The target is a PadR family transcriptional regulator from a Candidatus Heimdallarchaeota archaeon, possibly just one domain of the protein. Its binding site combines helical surfaces, rich in aliphatic and aromatic side chains, with neighbouring proline-rich loops.

Target sequence: MERKHPHRPMSPFRPHMPFGPKLVKELSRLVFLWTISEESEGITGYELQKNYQAKQTTVYRVLKGMEDKELLTSEETIVKGRAQRLYKITDKGNEHLVELREKWTTRIAFLTEITPFGKHPPPIFRRRSRIHDYLNKVETKEEMLEFLDEYKNHINRRKTQLESRIKHYEENLVKLDEISKKVSEKETFDQEDKEQLVQEYFK

The binder is a nanobody, numbered sequentially along its chain rather than by an antibody scheme.

Starting sequence: EVQLVESGGGLVQTGGSLRLSCTASGSLLAFILLGWYRQVPGTQYELVAGITLFGETRYEDSVKGRFTISRDNAKNTLYLQMNSLKPEDTGMYYCAGINVLNGGASWGQGTQVTVSS

Predicted structure:
Amino acid sequence: MERKHPHRPMSPFRPHMPFGPKLVKELSRLVFLWTISEESEGITGYELQKNYQAKQTTVYRVLKGMEDKELLTSEETIVKGRAQRLYKITDKGNEHLVELREKWTTRIAFLTEITPFGKHPPPIFRRRSRIHDYLNKVETKEEMLEFLDEYKNHINRRKTQLESRIKHYEENLVKLDEISKKVSEKETFDQEDKEQLVQEYFK
Amino acid sequence: EVQLVESGGGLVQTGGSLRLSCTASGSLLAFILLGWYRQVPGTQYELVAGITLFGETRYEDSVKGRFTISRDNAKNTLYLQMNSLKPEDTGMYYCAGINVLNGGASWGQGTQVTVSS
């Protein structure tokens, strides 16, 4: 049964994040667990904030969530006379990191596969690709729906980027036509005129 | 937000080499995927080379063996070494990545690579 097109599909706006909020949260756990697991002596939230140049509220929210799930432990310590919380990964955290790494190694790589690399972009479902290999490992309806959402978001971001580039070129052509008109109207064209054009055009 | 700034482009003869750099304003460790993309005028953007958080690299078929992606986390810099350049490598090269802590995808402004016959 063919589904009728919804009258107003959801805006694809959020072109700078190829994943929905649920997957962003999961990927944040991956990034934090990866970094913390490599610090045998532990690492503070401040060091993580500095390393990632991330908002303090974001860092501590992720850390608290992982500690609540027993993926991390923390203890107070003194750094330069100030109390700070030192975080270390637990055995449960390491097991979760392995699971996340296995899940995301293939998924992250497939983003490069769904973007055409060669001169001949294949039909998605007939191409032997990392996408095909990933889909062979999808076991649940929820995993398939997540993949499809991720893929749609990626395509929308690429579409928006292309539209922006086209607009940029169109604006440049209009500007060049205006400059051409100004030059054709000048009685003379000296070095100062040239320098002004270069600055205006190549800003 | 973490900014990405490319440099190292220019004009080079066929068979020559260039090294592109992409410097981040923050740590590269938060990028789950980093890569170099290029656009030849009139075509789509394409991934030239990518590197994951785990260090796995990928290359577009036409650049394999000629281009090498690498990252220096201490300098927060991503590199693309381009050897044996061909006219079809001409294009605008962009550094891009997915940083889930600072709003997702980041793109630089691009650096022009022009390979003359």

All structures and binding effects here are computed, and experiments might show otherwise. Each variant is made from, and compared with, the best design so far, called the working design.

Leu29Val shortens a CDR1 side chain that only grazes the target's Val31 and Tyr52. The replacement is predicted to be tolerated, with no gain, and is not kept. In a shifted pose, valine brushes the target's Val31, Trp34 and Thr35, so one light hydrophobic contact seems to substitute for another.

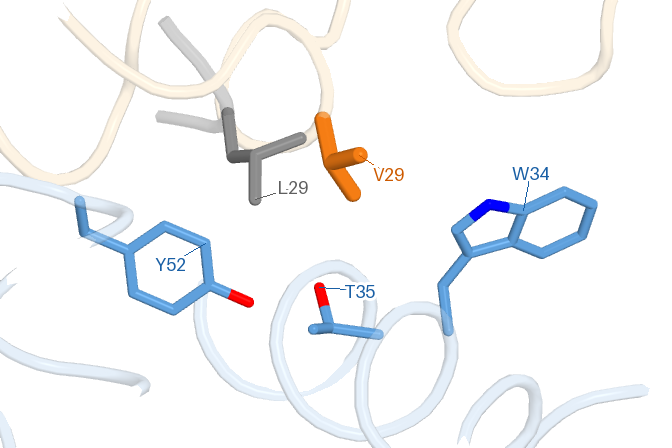
Leu29Val beside target Trp34, Thr35 and Tyr52, with the old side chain gray, the new one orange and target residues blue. In every panel, a dashed line is a polar contact in that particular model; the text follows the consensus of the predictions, so the two can differ.

In CDR2, Leu53Gln puts a polar amide in place of a leucine that rests against the target's Trp34. The variant is a poorer predicted binder and is dropped. It yields no reliable pose, but glutamine is plausibly a less suitable cover for the indole ring.

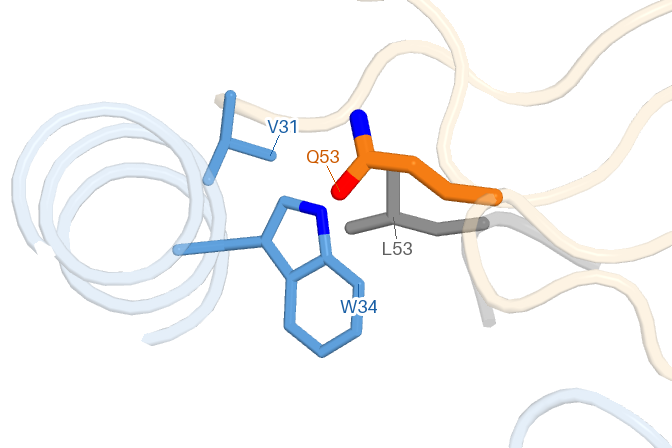
Leu53Gln laid onto the earlier design's pose, with target Val31 and Trp34.

Leu53Trp+Asn102Val enlarges that same neighbour of target Trp34 and removes a CDR3 asparagine that hydrogen-bonds to the backbone of target Tyr52 and Gln53. Together they give a predicted loss, and neither is kept. The tryptophan lies against target Leu30 and Val31 instead, while the valine only skims the asparagine's former partners. The pose moves, costing contacts with target Leu111 and Ala109. Either the added bulk or the missing hydrogen bonds could be responsible.

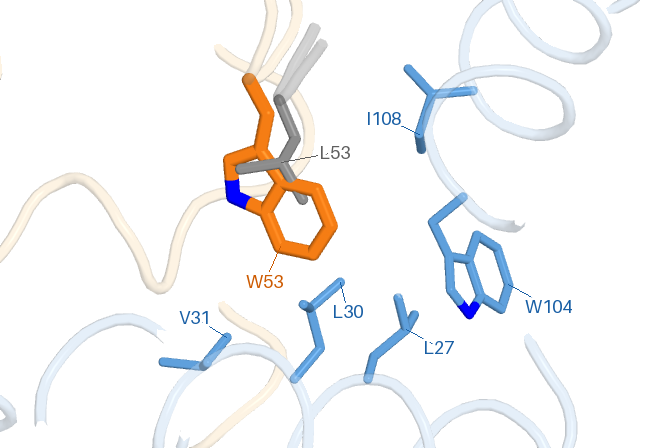
Leu53Trp with target Leu27, Leu30, Val31, Trp104 and Ile108, the old binder laid onto the new pose.

Leu53Gly removes the side chain facing target Trp34 altogether. This is expected to hurt, so leucine stays. No dependable pose emerges. Taken with the glutamine result, this suggests that the position needs a hydrophobic side chain, though glycine may also loosen the loop.

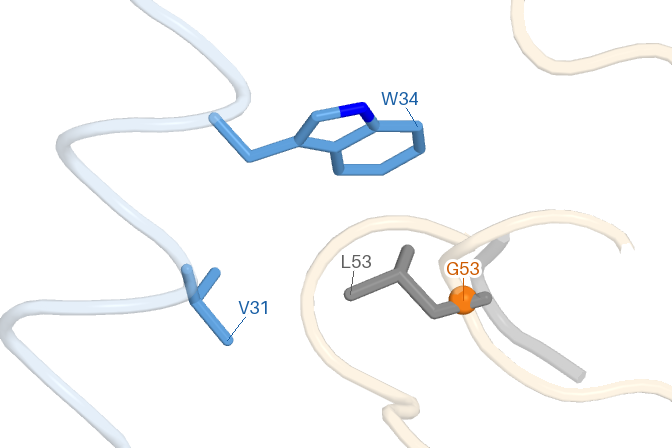
Leu53Gly with target Val31 and Trp34.

Ala30Gly deletes a CDR1 methyl group that sits against the target's Tyr52. Predicted binding is essentially unchanged, and alanine is retained. Glycine makes only faint contact with target Val31 and Tyr52, and binder Leu33 loses target Leu111. However, binder Leu29 settles onto the tyrosine as the pose adjusts, which may compensate.

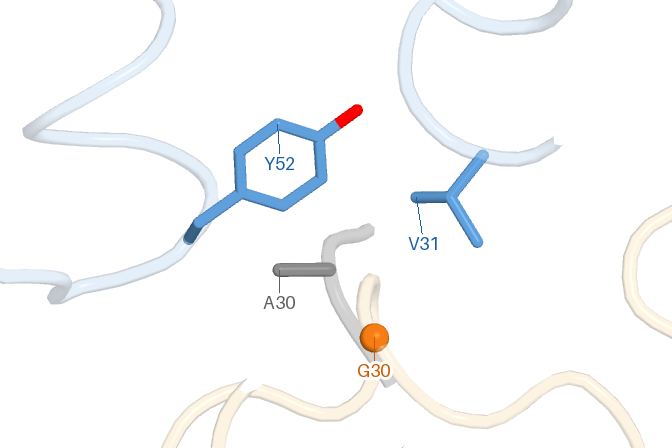
Ala30Gly with target Val31 and Tyr52.

Asn102Tyr exchanges the asparagine bonded to the backbone of target Tyr52 and Gln53 for an aromatic residue. The change is predicted to be tolerated but offers no advantage and is set aside. The new tyrosine finds no stable partner. In the altered pose, binder Val100 gains target Val24 and Val31, while contacts with target Leu111 and Ala109 disappear. The hydrogen bonds appear dispensable, at least when new packing can offset them.

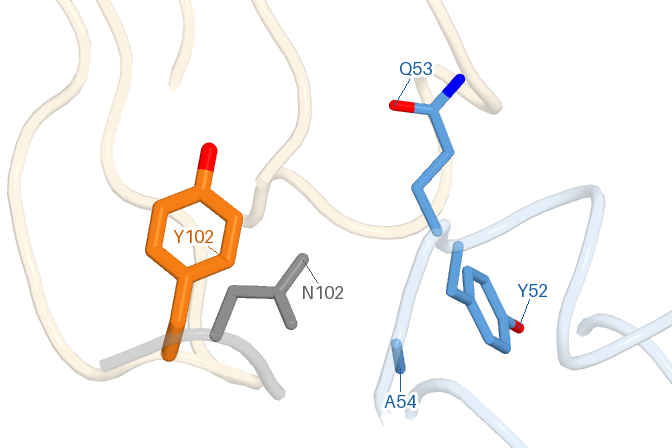
Asn102Tyr with target Tyr52, Gln53 and Ala54.

Val100Leu lengthens a CDR3 side chain that packs against the target's Leu27. The result is a poorer predicted binder, and valine remains. Leucine keeps the same partner, but the pose shifts: binder Leu33 trades target Leu111 for Phe117, and binder Arg58 leaves target Ala109. Similar losses accompany the neutral Asn102Tyr, so they hardly explain the outcome. The compact valine may simply fit this helix better.

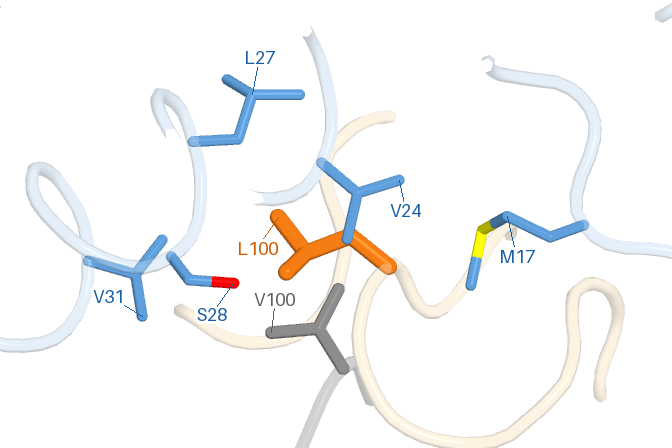
Val100Leu with target Met17, Val24, Leu27, Ser28 and Val31.

Ile32Leu moves the branch point of a CDR1 side chain that contacts the target's Phe19. It brings a predicted gain, and the variant becomes the working design. Leucine holds on to Phe19 and also reaches target Leu27 and Ile108. As the pose shifts, binder Val2 and Leu29 gain target Tyr52, and Leu29 also meets target Trp34, though contacts with target Ala109 and Pro18 are lost. Branching farther from the backbone probably lets leucine bridge the hydrophobic faces of two helices.

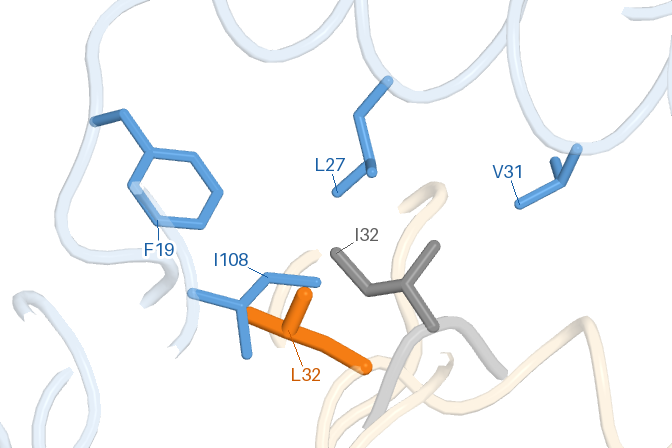
Ile32Leu with target Phe19, Leu27, Val31 and Ile108.

Glu56Ile replaces a CDR2 glutamate that, in the working design, forms a salt bridge with the target's Arg130. This is predicted to be advantageous and is carried forward. Isoleucine only grazes target Thr105, and the new pose loses packing on target Thr112 and Val31, so the contacts do not account for the gain. One possibility is that holding a charge beside this surface costs more in desolvation than the salt bridge returns.

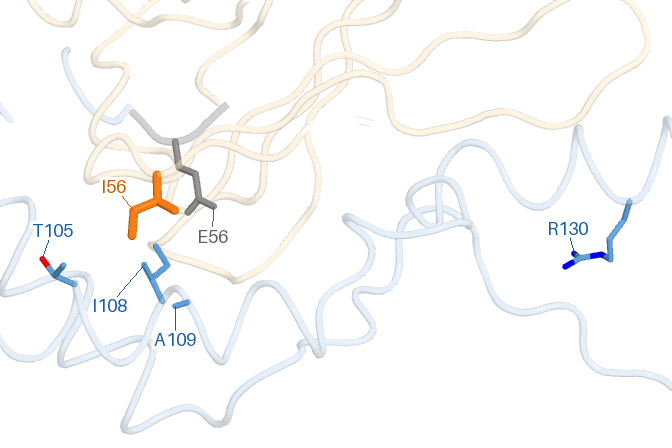
Glu56Ile with target Thr105, Ile108, Ala109 and Arg130.

Gly26Asn+Phe54Asn alters a CDR1 glycine lying lightly against target Lys50, Asn51 and Gln53, and a CDR2 phenylalanine nestled among target Trp34, Arg101, Trp104, Thr105 and Ile108. The pair causes a large predicted loss and is discarded. No trustworthy pose is obtained. A small amide is unlikely to fill the space of the phenyl ring, but the loss of glycine could contribute too.

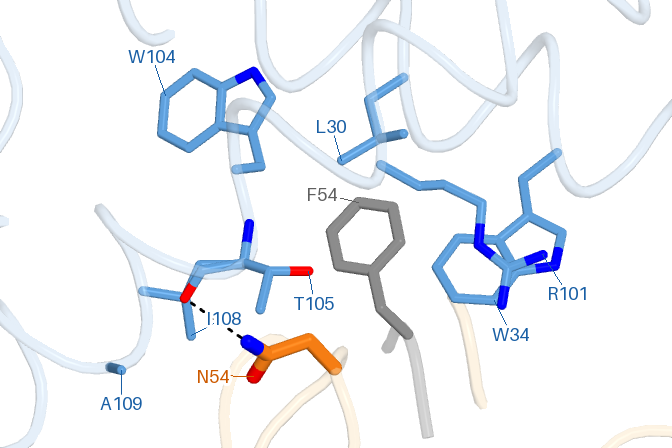
Phe54Asn with target Leu30, Trp34, Arg101, Trp104, Thr105, Ile108 and Ala109.

Leu33Ile reshapes a CDR1 residue that now packs against the target's Phe117. It is expected neither to help nor to hurt, and the working design stands. Isoleucine keeps Phe117 and adds target Thr112 in a shifted pose. The two isomers seem to serve this patch about equally well.

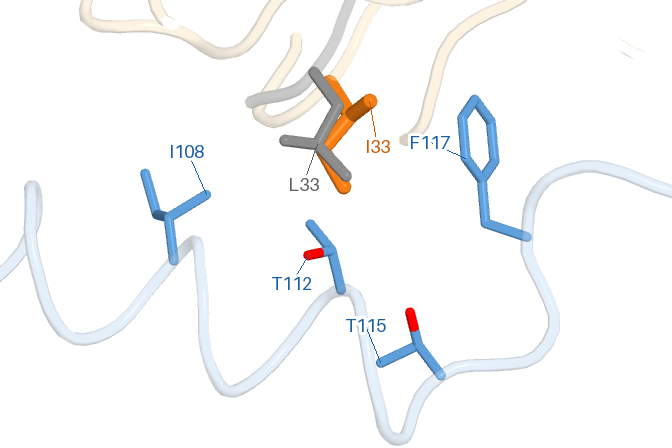
Leu33Ile with target Ile108, Thr112, Thr115 and Phe117.

Leu33Val+Gly103Met shortens that same partner of target Phe117 and adds a side chain to a CDR3 glycine that barely reaches target Pro15 and Met17. This variant is a better predicted binder and takes over as the working design. Valine sits on target Leu111 and Thr112, while methionine spreads across target Met17, Pro18, Phe19 and Val24. With the pose shifted, binder Leu32 gains target Leu111, and framework Tyr37 packs on target Thr115 and hydrogen-bonds to the backbone of target Ile114. Binder Leu47 loses target Phe117. Flexible, nonpolar methionine looks well suited to the patch it covers, but neither replacement is tested alone, so the credit belongs to the pair.

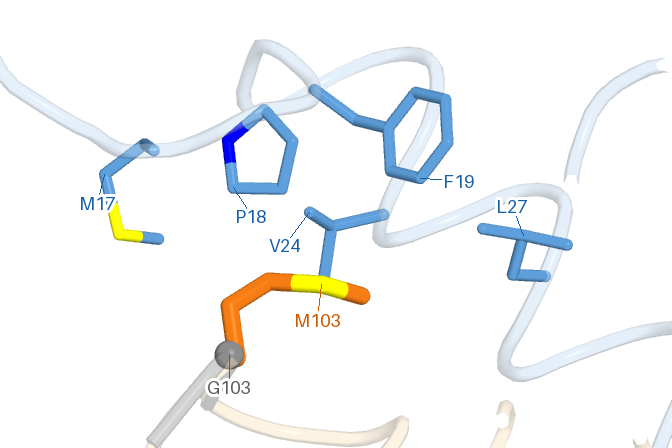
Gly103Met with target Met17, Pro18, Phe19, Val24 and Leu27, the old binder laid onto the new pose.

Phe54Gln+Ala96Ile changes the phenylalanine enclosed by target Leu30, Trp34, Arg101, Trp104, Thr105 and Ile108, along with a CDR3 alanine just touching target Pro116. The combination is predicted to be severely damaging and is not adopted. Glutamine still packs on Trp34 and hydrogen-bonds to Thr105 and the Arg101 backbone, while isoleucine reaches target Phe125. The pose moves, breaking the contacts of binder Tyr37 and parting binder Ala105 from target Pro116. Hydrogen bonds probably cannot make up for the buried ring, although the bulkier isoleucine may also displace the target's loop.

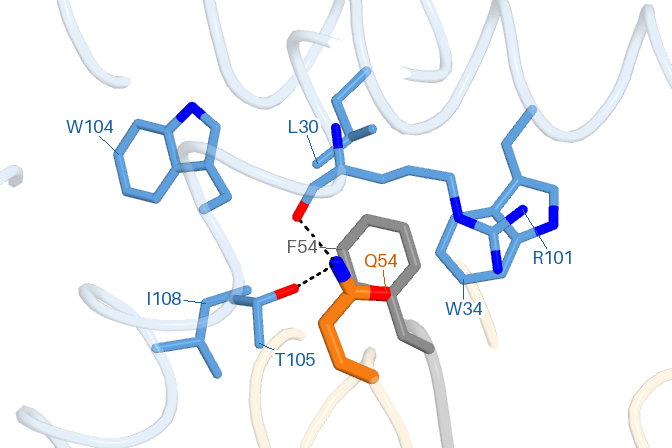
Phe54Gln with target Leu30, Trp34, Arg101, Trp104, Thr105 and Ile108.

Gly26Ala adds a methyl group to the glycine that skims target Lys50, Asn51 and Gln53. Even this small replacement is expected to hurt, and glycine stays. Alanine packs on target Tyr52 and binder Leu53 gains target Val31, but in the shifted pose binder Val2 loses target Tyr52 and Gln53, and binder Val33 loses target Thr112. The methyl may crowd out the nanobody's N-terminus or restrict the loop's backbone. Either effect could also apply to the asparagine tried here earlier.

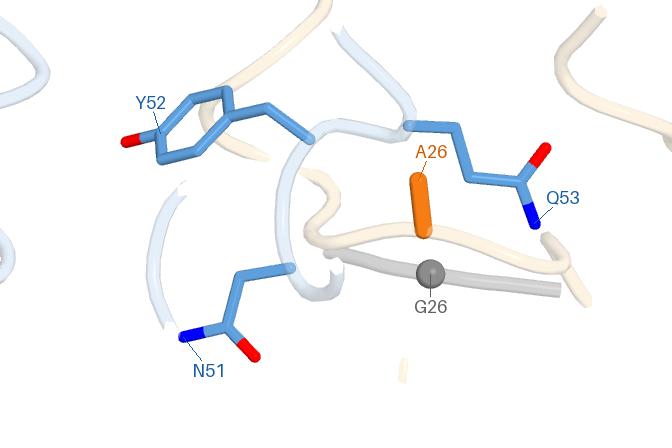
Gly26Ala with target Asn51, Tyr52 and Gln53, the old binder laid onto the new pose.

Ser27Leu enlarges a CDR1 serine that packs against the target's Asn51 and shares a backbone-to-backbone hydrogen bond with it. A large predicted loss follows, and serine is retained. Leucine preserves that bond and adds packing on target Thr35 and Tyr52, and binder Gln44 gains target His120. Yet the pose shifts, binder Ser25 and Tyr37 lose their hydrogen bonds to target Gln53 and Ile114, and binder Val33 leaves target Thr112. The larger side chain seems to win local contact by levering the nanobody out of position.

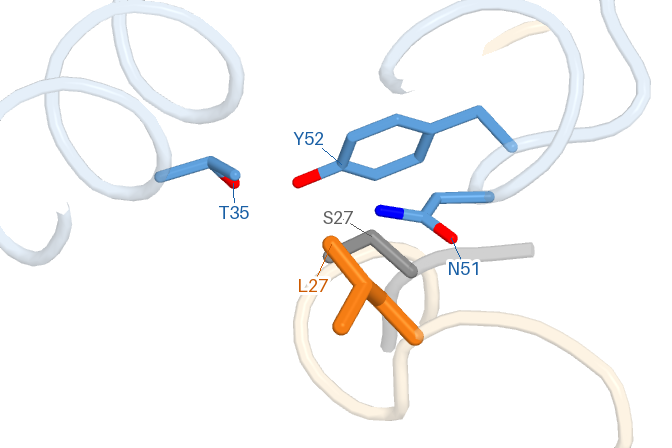
Ser27Leu with target Thr35, Asn51 and Tyr52.

The best design overall is Ile32Leu+Leu33Val+Glu56Ile+Gly103Met. It is a far better predicted binder than the starting nanobody, and its interface is modelled with confidence.

Final sequence: EVQLVESGGGLVQTGGSLRLSCTASGSLLAFLVLGWYRQVPGTQYELVAGITLFGITRYEDSVKGRFTISRDNAKNTLYLQMNSLKPEDTGMYYCAGINVLNMGASWGQGTQVTVSS

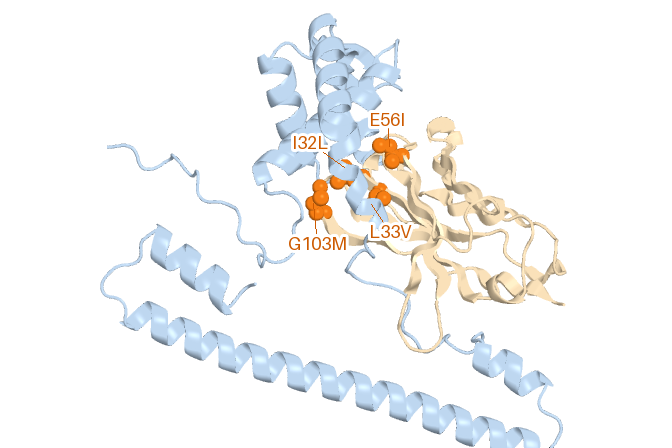
The whole final complex, with the target pale blue, the binder pale orange and side chains that differ from the start as orange spheres.

The predictions favor a hydrophobic centre with well-fitted side chains. In CDR2, they favor Leu53 against target Trp34 and the ring of Phe54 in the pocket lined by target Leu30, Trp34, Trp104 and Ile108, although Phe54 is only ever replaced alongside another residue. Isoleucine is preferred to glutamate at binder position 56, where it ends up on target Thr105 and Ala109. Binder Leu32 and a compact Val100 cover target Leu27, while the pairing of Val33 and Met103 extends the interface to target Leu111 and Thr112 and to the patch around target Phe19. At the edges, framework Tyr37 holds the backbone of target Ile114, and the small binder residues Gly26 and Ser27 lie close to target Asn51. Binder positions 29, 30 and 102 show some latitude. The predictions argue against added bulk at binder positions 26, 27 and 100, against glycine or glutamine at 53, and probably against polar amides at 54, even when a replacement makes new contacts of its own.